Nanobody mutations against a viral A-type inclusion protein

The target is a protein from Mucilaginibacter annotated as a viral A-type inclusion protein, possibly a single domain of it.

Target sequence: MKKISIVLLTAFILSGCGDKRAEQKAILGDVLKIHEKVMSDDEQLTKNKMQLDTIIKENKLSKLDSAKLLSAKLVAADSLMDKWMHDFEPDQTKKSTEDAVVYMKAQKKQIMAIDSELNAAVKESNQYLIKVKSK

Starting nanobody, numbered sequentially like the target: QVQLVESGGGLVQAGGSLRLSCAASGYTSSISVMGWFRQAPGKEREGVAAMPSSVDVALYADSVKGRFTISRDKGKNTVYLQMDSLKPEDTATYYCAAGVYNSDDELELQWGQGTQVTVSS

Here is the predicted structure of the unmutated complex.
Amino acid sequence: MKKISIVLLTAFILSGCGDKRAEQKAILGDVLKIHEKVMSDDEQLTKNKMQLDTIIKENKLSKLDSAKLLSAKLVAADSLMDKWMHDFEPDQTKKSTEDAVVYMKAQKKQIMAIDSELNAAVKESNQYLIKVKSK
Amino acid sequence: QVQLVESGGGLVQAGGSLRLSCAASGYTSSISVMGWFRQAPGKEREGVAAMPSSVDVALYADSVKGRFTISRDKGKNTVYLQMDSLKPEDTATYYCAAGVYNSDDELELQWGQGTQVTVSS
Repeated sequence: MKKISIVLLTAFILSGCGDKRAEQKAILGDVLKIHEKVMSDDEQLTKNKMQLDTIIKENKLSKLDSAKLLSAKLVAADSLMDKWMHDFEPDQTKKSTEDAVVYMKAQKKQIMAIDSELNAAVKESNQYLIKVKSK
Repeated sequence: QVQLVESGGGLVQAGGSLRLSCAASGYTSSISVMGWFRQAPGKEREGVAAMPSSVDVALYADSVKGRFTISRDKGKNTVYLQMDSLKPEDTATYYCAAGVYNSDDELELQWGQGTQVTVSS
């Protein structure tokens, strides 16, 4: 009876830690997937910024103010992505499992916001660039 | 429709400070980005600062970095421009602008009326 209780208590404790560590790793997987999508979209962001910069240099039209605001959105998204990549710590093994989960949830929220802004900035600049190029 | 109303302009001595406000009303959920532009007499309008609606990241013209701060009032679609260490060359009409989605899901600019900032030496 006492021997069984000690073994069951130890197994229960380890199982609880494993559940939280598994949750942390699942959230990390989600973060890395979103990051891969953000990195894939960054190529289009760069192309759109280069085209907007060319229009700004060559053009004195009223449409130039739209190009400046859209360029600011692209720069903001790129800057936020660069900072996040620099600051992100995928290795959370030095934290408690509870603190690792809190950290990863916060990181997922941040990268989702970056993805949303990047998508909006690319979409809006695509629409603008199509209109400006049509004659 | 989105309407933008600027306030807070005026006359100030060099080295002084002003805070501009831009209140957005109407269909403010369609705002994608807000920013400040300025135009001095005889010059082209130039961008000063911008802040996307979805993220708290601010962008500045090089000429105002470290002196001007754009910020947003959460829950009230209002952006501010805190202007510190003002110089005579900051004298201009300051315009709030917003990139706003129209019914065709395309971004269009909406402008405020402008507010005058005059910095005396």

Every structure and binding outcome here is predicted by computation, and none has been measured.

The first trial combines Val33Thr in CDR1 with Leu107Ala in CDR3, and the variant is a far poorer predicted binder. In the parent sequence, Val33 rests against the target's Leu69 and Lys73, and Leu107 against its Leu70 and Glu124. With both mutations, the model cannot place the nanobody reliably. Threonine adds a hydroxyl and alanine removes most of a side chain, so a loss of nonpolar contact is plausible, though either change could be responsible.

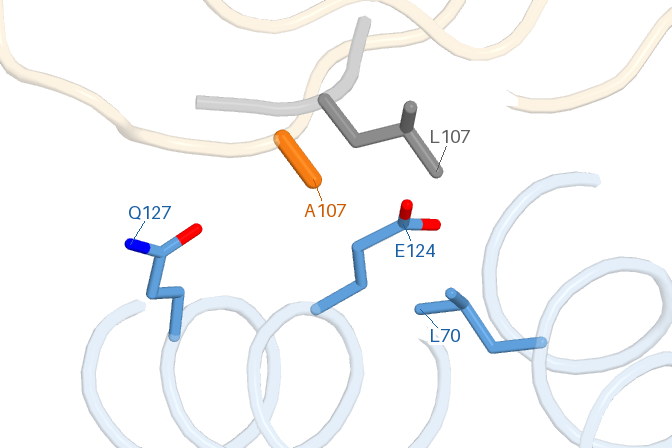
Leu107Ala beside Leu70, Glu124 and Gln127, with the old side chain in gray, the new one in orange and the target's residues in blue. In every panel, a dashed line is a polar contact in that particular model; some don't hold up in repeat predictions, and the text doesn't count them.

Trial 2 makes Ser32Glu and Leu109Gln, and the predicted effect is strongly negative, with no dependable binding geometry. Ser32 normally hydrogen-bonds to the target's Lys73 and Glu124, while Leu109 covers its Asp65, Ser66 and Leu69. A glutamate may be repelled by Glu124, and a glutamine brings a polar amide up to Leu69. The pair does not tell us which matters more.

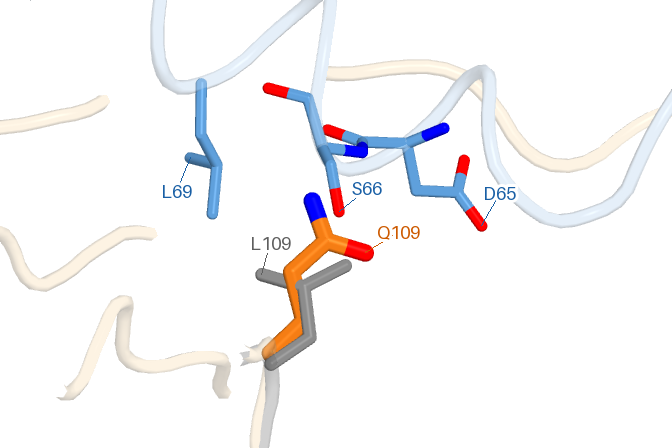
Leu109Gln, laid onto the parent's pose, with the target's Asp65, Ser66 and Leu69.

With Val57Asp alone, in trial 3, the nanobody is less likely to bind, by the model. This CDR2 valine lies against the target's Ala76 and Leu80, and the aspartate variant has no well-defined pose. Neither target side chain can make up for the water a carboxylate sheds on burial, which probably explains the loss.

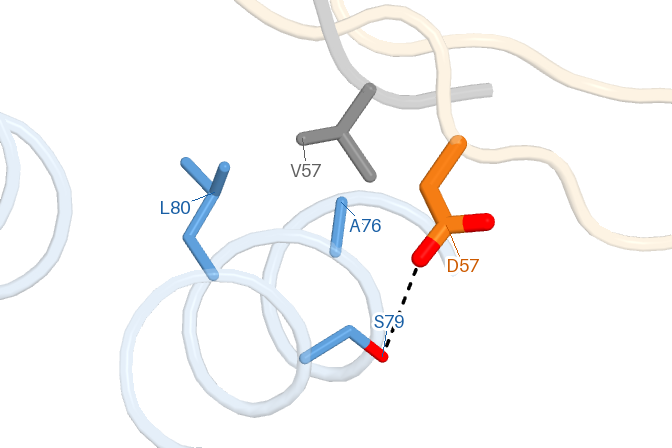
Val57Asp near the target's Ala76, Ser79 and Leu80.

Trial 4, Leu59Val, gives a better predicted binder and becomes the parent sequence. The leucine in CDR2 touches the target's Val75 and Ala76, and the valine keeps both while adding Ala72. Elsewhere, the binder's Ser32 gains a backbone hydrogen bond to the target's Lys73. The shorter side chain may let the nanobody settle a little differently against this helix.

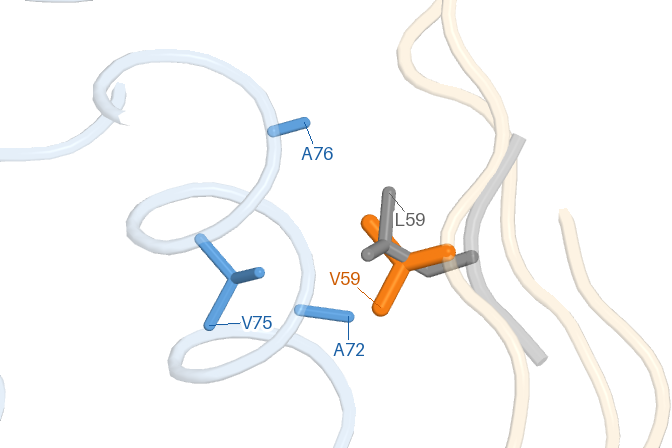
Leu59Val with the target's Ala72, Val75 and Ala76.

Ser32Gln and Pro52Asn come together in trial 5, and the variant underperforms badly in silico, leaving its placement uncertain. The mutations replace the serine that bridges the target's Lys73 and Glu124, and the CDR2 proline that nestles against its Lys73, Ala76 and Glu117. Glutamine may not reproduce the short bridge, and asparagine lacks the ring that restrains the loop. Their effects cannot be separated here.

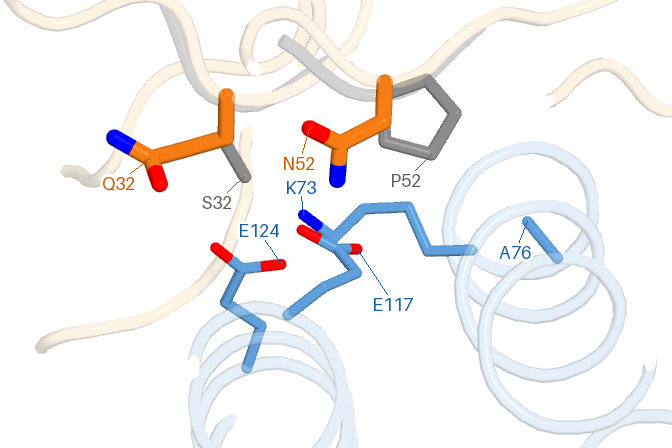
Pro52Asn and Ser32Gln, laid onto the parent's pose, with the target's Lys73, Ala76, Glu117 and Glu124.

Trial 6 introduces Ser54His and Val59Phe, making the nanobody much less likely to bind, by the model. In the parent sequence, Ser54 of CDR2 hydrogen-bonds to the target's Glu117, and Val59 fits against its Ala72, Val75 and Ala76. No trustworthy complex emerges with the two rings installed. Crowding by phenylalanine against the helix is one reading, but the histidine could also contribute.

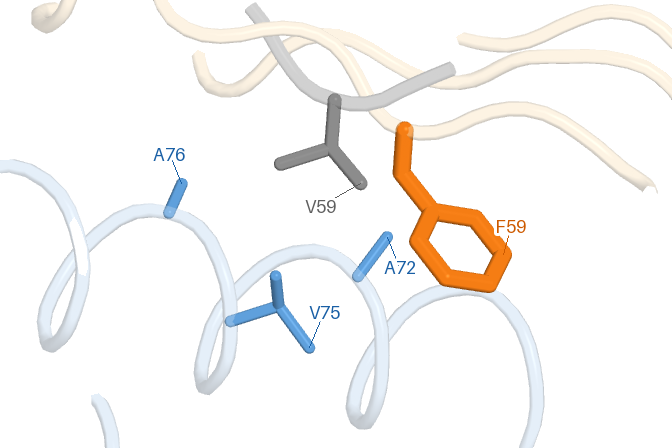
Val59Phe with the target's Ala72, Val75 and Ala76.

Leu107Trp, in trial 7, outperforms the parent sequence in silico and is carried forward. Where leucine touches the target's Leu70 and Glu124, tryptophan also reaches Ser66 and Leu69, hydrogen-bonds to Glu124 and makes a backbone hydrogen bond with Gln127. One hydrogen bond from the binder's Ser32 to the target's Lys73 is lost. The indole seems suited to this mixed surface, offering a broad nonpolar face to the leucines and an NH to a polar neighbour.

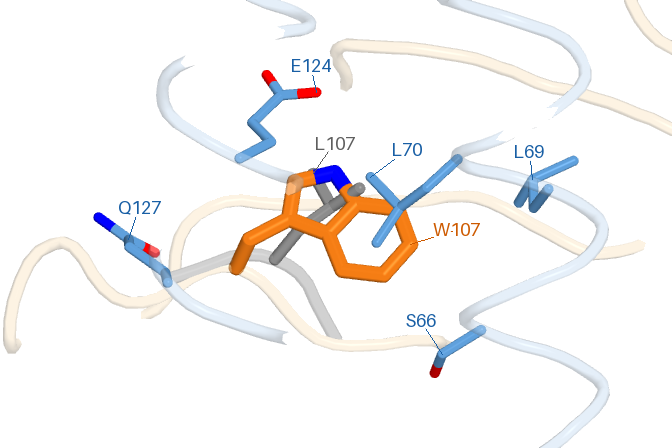
Leu107Trp among the target's Ser66, Leu69, Leu70, Glu124 and Gln127.

For Ser54Arg with Tyr101Ile, trial 8, the predicted effect is about neutral, and the parent sequence stays. Arginine gives up the serine's hydrogen bond to the target's Glu117 and lies along Ser116, Glu117 and Ala120, close to the like charge of Lys73. Isoleucine in CDR3 still touches the target's Glu124 but cannot hydrogen-bond to it as tyrosine does. The binder's Trp107 trades its bonds to Glu124 and Gln127 for one to Ser66, and Ser32 regains its bond to Lys73. Gains and losses may simply cancel.

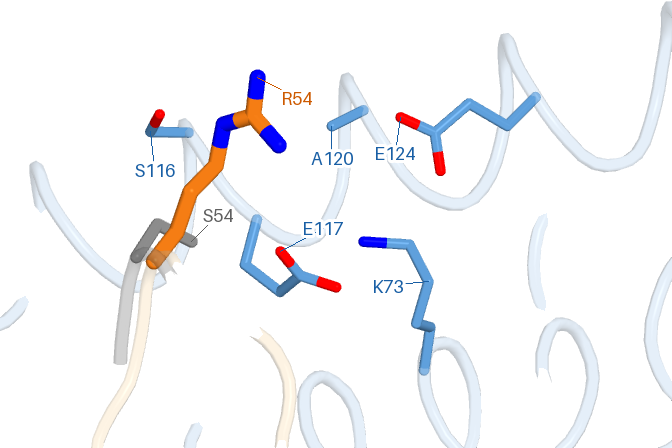
Ser54Arg with the target's Lys73, Ser116, Glu117, Ala120 and Glu124.

Trial 9 is Leu109Lys, a poorer predicted binder. The lysine forms a salt bridge with the target's Asp65 and still touches Leu69, but loses the leucine's contact with Ser66. Among other shifts, the framework's Arg45 loses its backbone hydrogen bond to the target's Lys68, and the binder's Tyr101 its bond to Glu124. Since Arg45 already pairs with Asp65 in the starting design, another positive charge may add too little to justify replacing a nonpolar side chain.

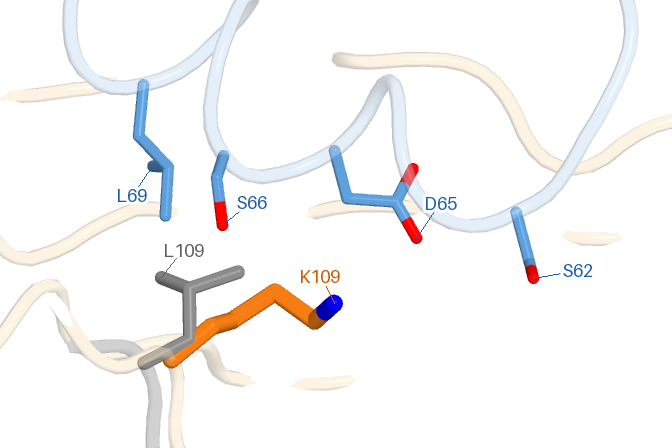
Leu109Lys beside the target's Ser62, Asp65, Ser66 and Leu69.

In trial 10, Trp107Gly has a large negative predicted effect, and the model no longer settles on a complex. Glycine removes the whole ring that spans the target's Ser66, Leu69, Leu70 and Glu124, and it may loosen CDR3 too. As a single mutation, it is good evidence that the modelled interface depends on a substantial side chain here.

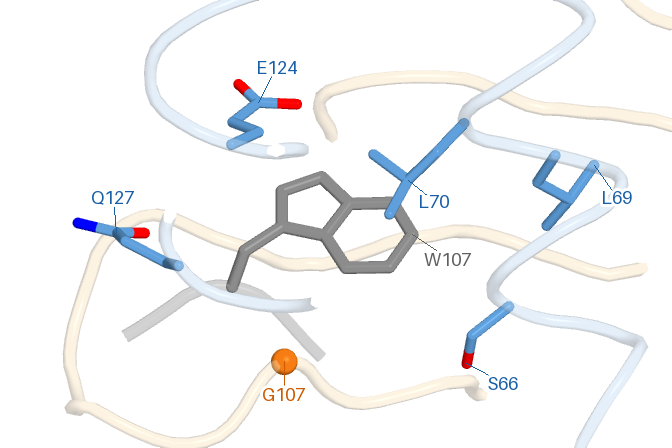
Trp107Gly with the target's Ser66, Leu69, Leu70, Glu124 and Gln127.

Gly99Asp, trial 11, also underperforms by a wide margin in silico. This CDR3 glycine only grazes the target's Leu69, and with aspartate the pose becomes unreliable. The likely difficulty is a carboxylate pushed toward the target's Leu69 and Leu70, with the acidic Glu124 nearby.

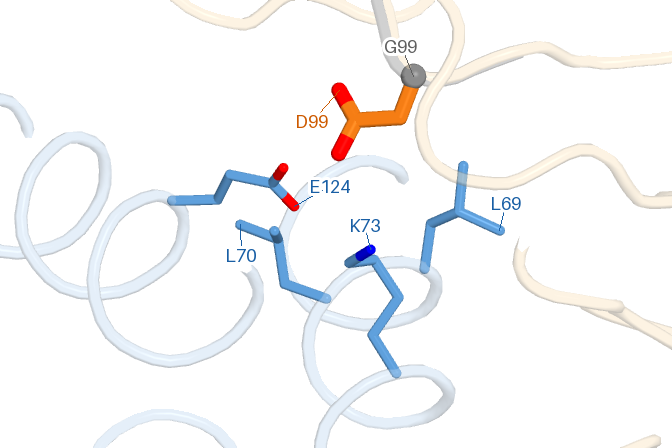
Gly99Asp, laid onto the parent's pose, near the target's Leu69, Leu70, Lys73 and Glu124.

Trial 12 pairs Gly99Leu with Leu109Val, yielding a far better predicted binder that becomes the parent sequence. Leu99 now meets the target's Ser66, Leu69 and Leu70, while Val109 keeps the old contacts with Asp65, Ser66 and Leu69. The binder's Tyr101 gains contact with the target's Gln127, and Asp104 a backbone hydrogen bond to Lys131, although CDR2 loses some peripheral contact. Leucine plausibly fills a nonpolar gap left by glycine, and the smaller valine may make room for it, but the credit belongs to the pair.

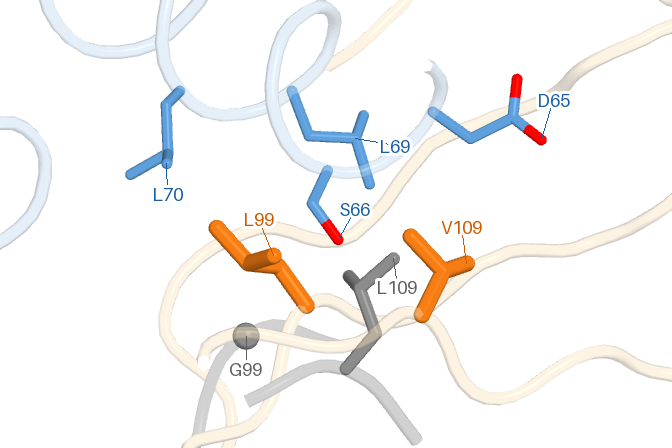
Gly99Leu and Leu109Val against the target's Asp65, Ser66, Leu69 and Leu70.

After Pro52Gln and Ser54Tyr, in trial 13, the nanobody is far less likely to bind, by the model, and has no convincing pose. Proline's fit against the target's Lys73 and Ala76 and serine's hydrogen bond to Glu117 are disturbed together. Both variants lacking Pro52 fare badly, whereas a large residue at 54 is tolerated in trial 8. That points toward the proline, without isolating it.

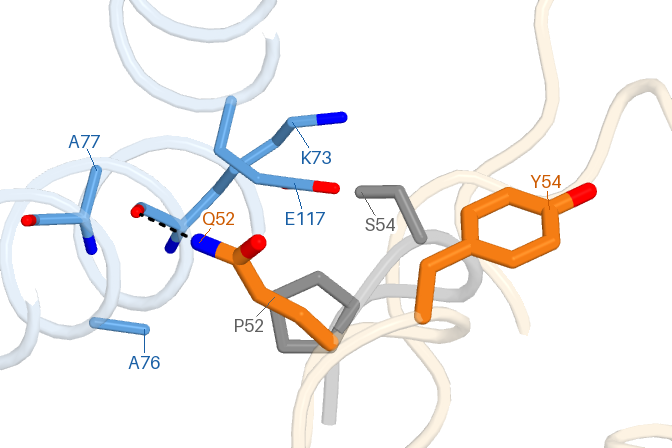
Pro52Gln and Ser54Tyr with the target's Lys73, Ala76, Ala77 and Glu117.

The predicted effect of Ala50Met, trial 14, is negative. The CDR2 alanine makes only glancing contact with the target's Leu69 and Ala72, whereas methionine presses against both and reaches Lys68. The contacts alone do not explain the decline, though the space may be too tight for so long a side chain.

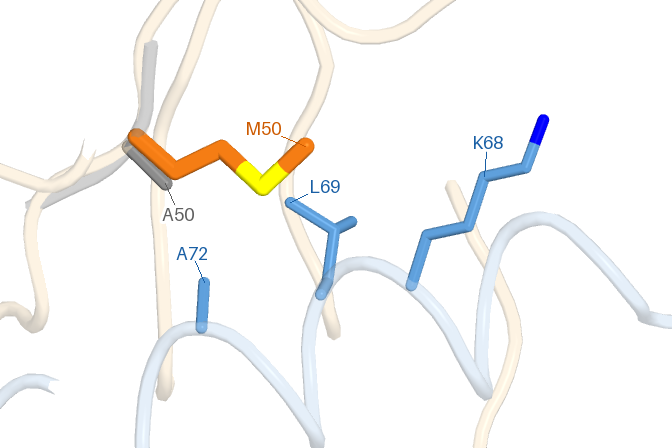
Ala50Met facing the target's Lys68, Leu69 and Ala72.

Trial 15 combines Val57Glu and Leu99Pro and produces a much poorer predicted binder. The glutamate looks well accommodated, keeping contact with the target's Ala76 and Leu80 while adding a hydrogen bond to Ser79 and a salt bridge to Lys83. Proline, however, touches only the target's Leu69, abandoning Ser66 and Leu70, and may distort CDR3. It is a natural suspect, but aspartate at 57 is also unfavorable, so the glutamate cannot be cleared.

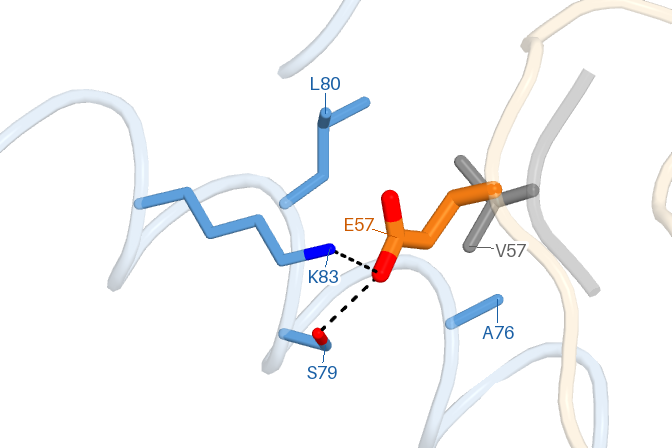
Val57Glu with the target's Ala76, Ser79, Leu80 and Lys83.

Ser32Phe underperforms in silico in trial 16. The ring leans on the target's Glu124 but cannot make the serine's hydrogen bonds to that residue and Lys73. Farther away, the binder's Glu44 and Trp107 lose hydrogen bonds to the target's Asn59 and Gln127, respectively. A purely nonpolar ring appears to be a poor match for this charged spot.

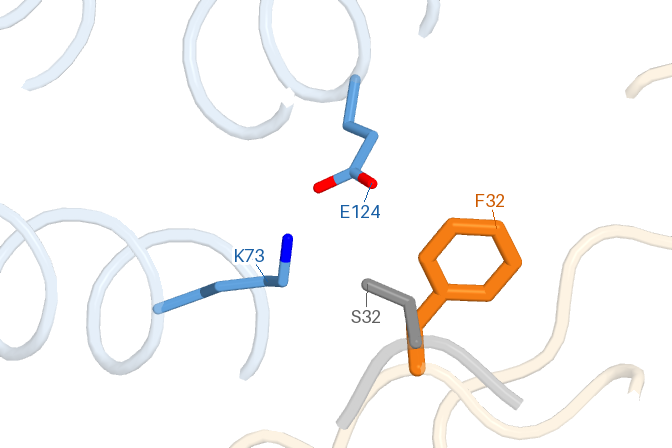
Ser32Phe beside the target's Lys73 and Glu124.

Trial 17 restores the original leucine with Val59Leu, and predicted binding is essentially unchanged, so valine stays. Both side chains now contact the target's Ala72, Val75 and Ala76. The advantage of valine in trial 4 therefore seems to depend on the surrounding sequence.

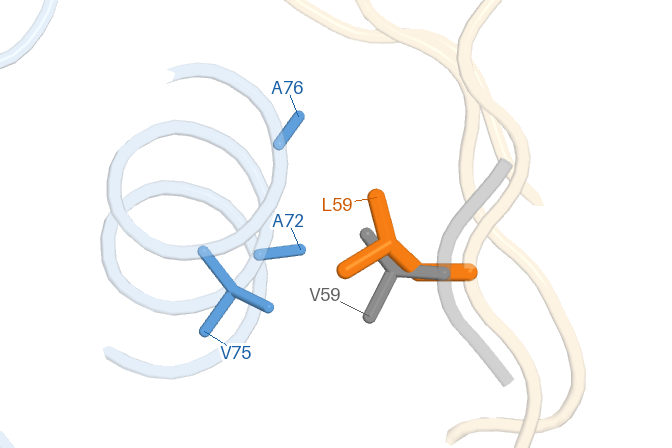
Val59Leu with the target's Ala72, Val75 and Ala76.

In trial 18, Ser32Tyr with Tyr101Leu performs about as well as the parent sequence in silico and is not adopted. Tyr32 rests on the target's Glu124 without the serine's hydrogen bonds, and Leu101 takes over the contact with Gln127. The binder's Asp105 gains a backbone hydrogen bond to Gln127, while Trp107 loses its bonds to Ser66 and Gln127. The serine bridge is thus not indispensable, although the contacts do not show why this pair is tolerated when Ser32Phe is not.

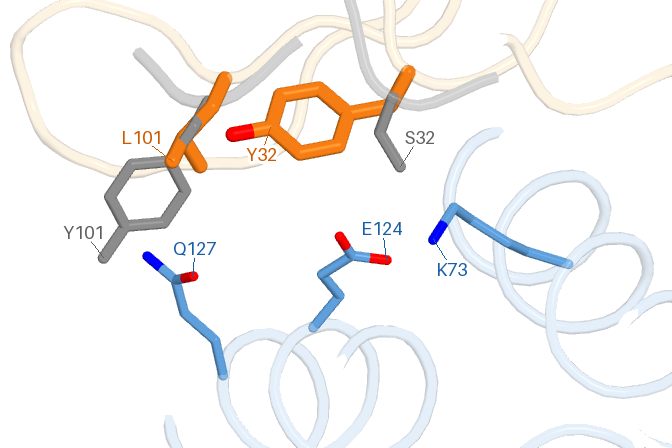
Ser32Tyr and Tyr101Leu with the target's Lys73, Glu124 and Gln127.

The best design overall comes from trial 12 and carries Leu59Val, Gly99Leu, Leu107Trp and Leu109Val. It is a far better predicted binder than the starting nanobody, with a confidently modelled interface.

Final sequence: QVQLVESGGGLVQAGGSLRLSCAASGYTSSISVMGWFRQAPGKEREGVAAMPSSVDVAVYADSVKGRFTISRDKGKNTVYLQMDSLKPEDTATYYCAALVYNSDDEWEVQWGQGTQVTVSS

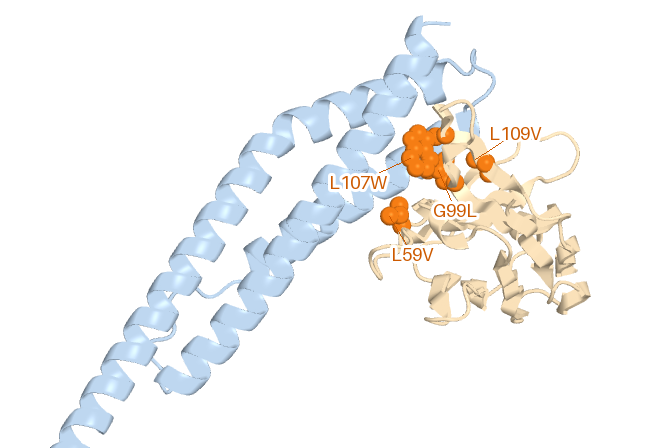
The whole final complex, with the target in pale blue, the binder in pale orange and the side chains that differ from the start as orange spheres.

What the predictions favor is, above all, nonpolar coverage of the target's helix around Ser66, Leu69 and Leu70. The binder supplies this with leucine at 99 and valine at 109, flanked by Val33, Phe37 and Trp111. Position 107 does best with tryptophan, which in the final model hydrogen-bonds to the target's Ser66, Glu124 and Gln127 and lies against Tyr128. Along the target's stretch from Ala72 to Leu80, the preference is for compact nonpolar binder residues: alanine at 50, proline at 52, valine at 57, and valine or leucine at 59.

Around this core, the favored design keeps Ser32 between the target's Lys73 and Glu124, Ser54 bonded to its Glu117, and Arg45 paired with its Asp65, though binder positions 32, 54 and 101 accept some changes in combination. The predictions argue against aspartate at 57 or 99, lysine at 109, methionine at 50, phenylalanine at 32 and stripping the side chain from 107. A new salt bridge or a wider contact does not by itself make a better predicted binder against this target.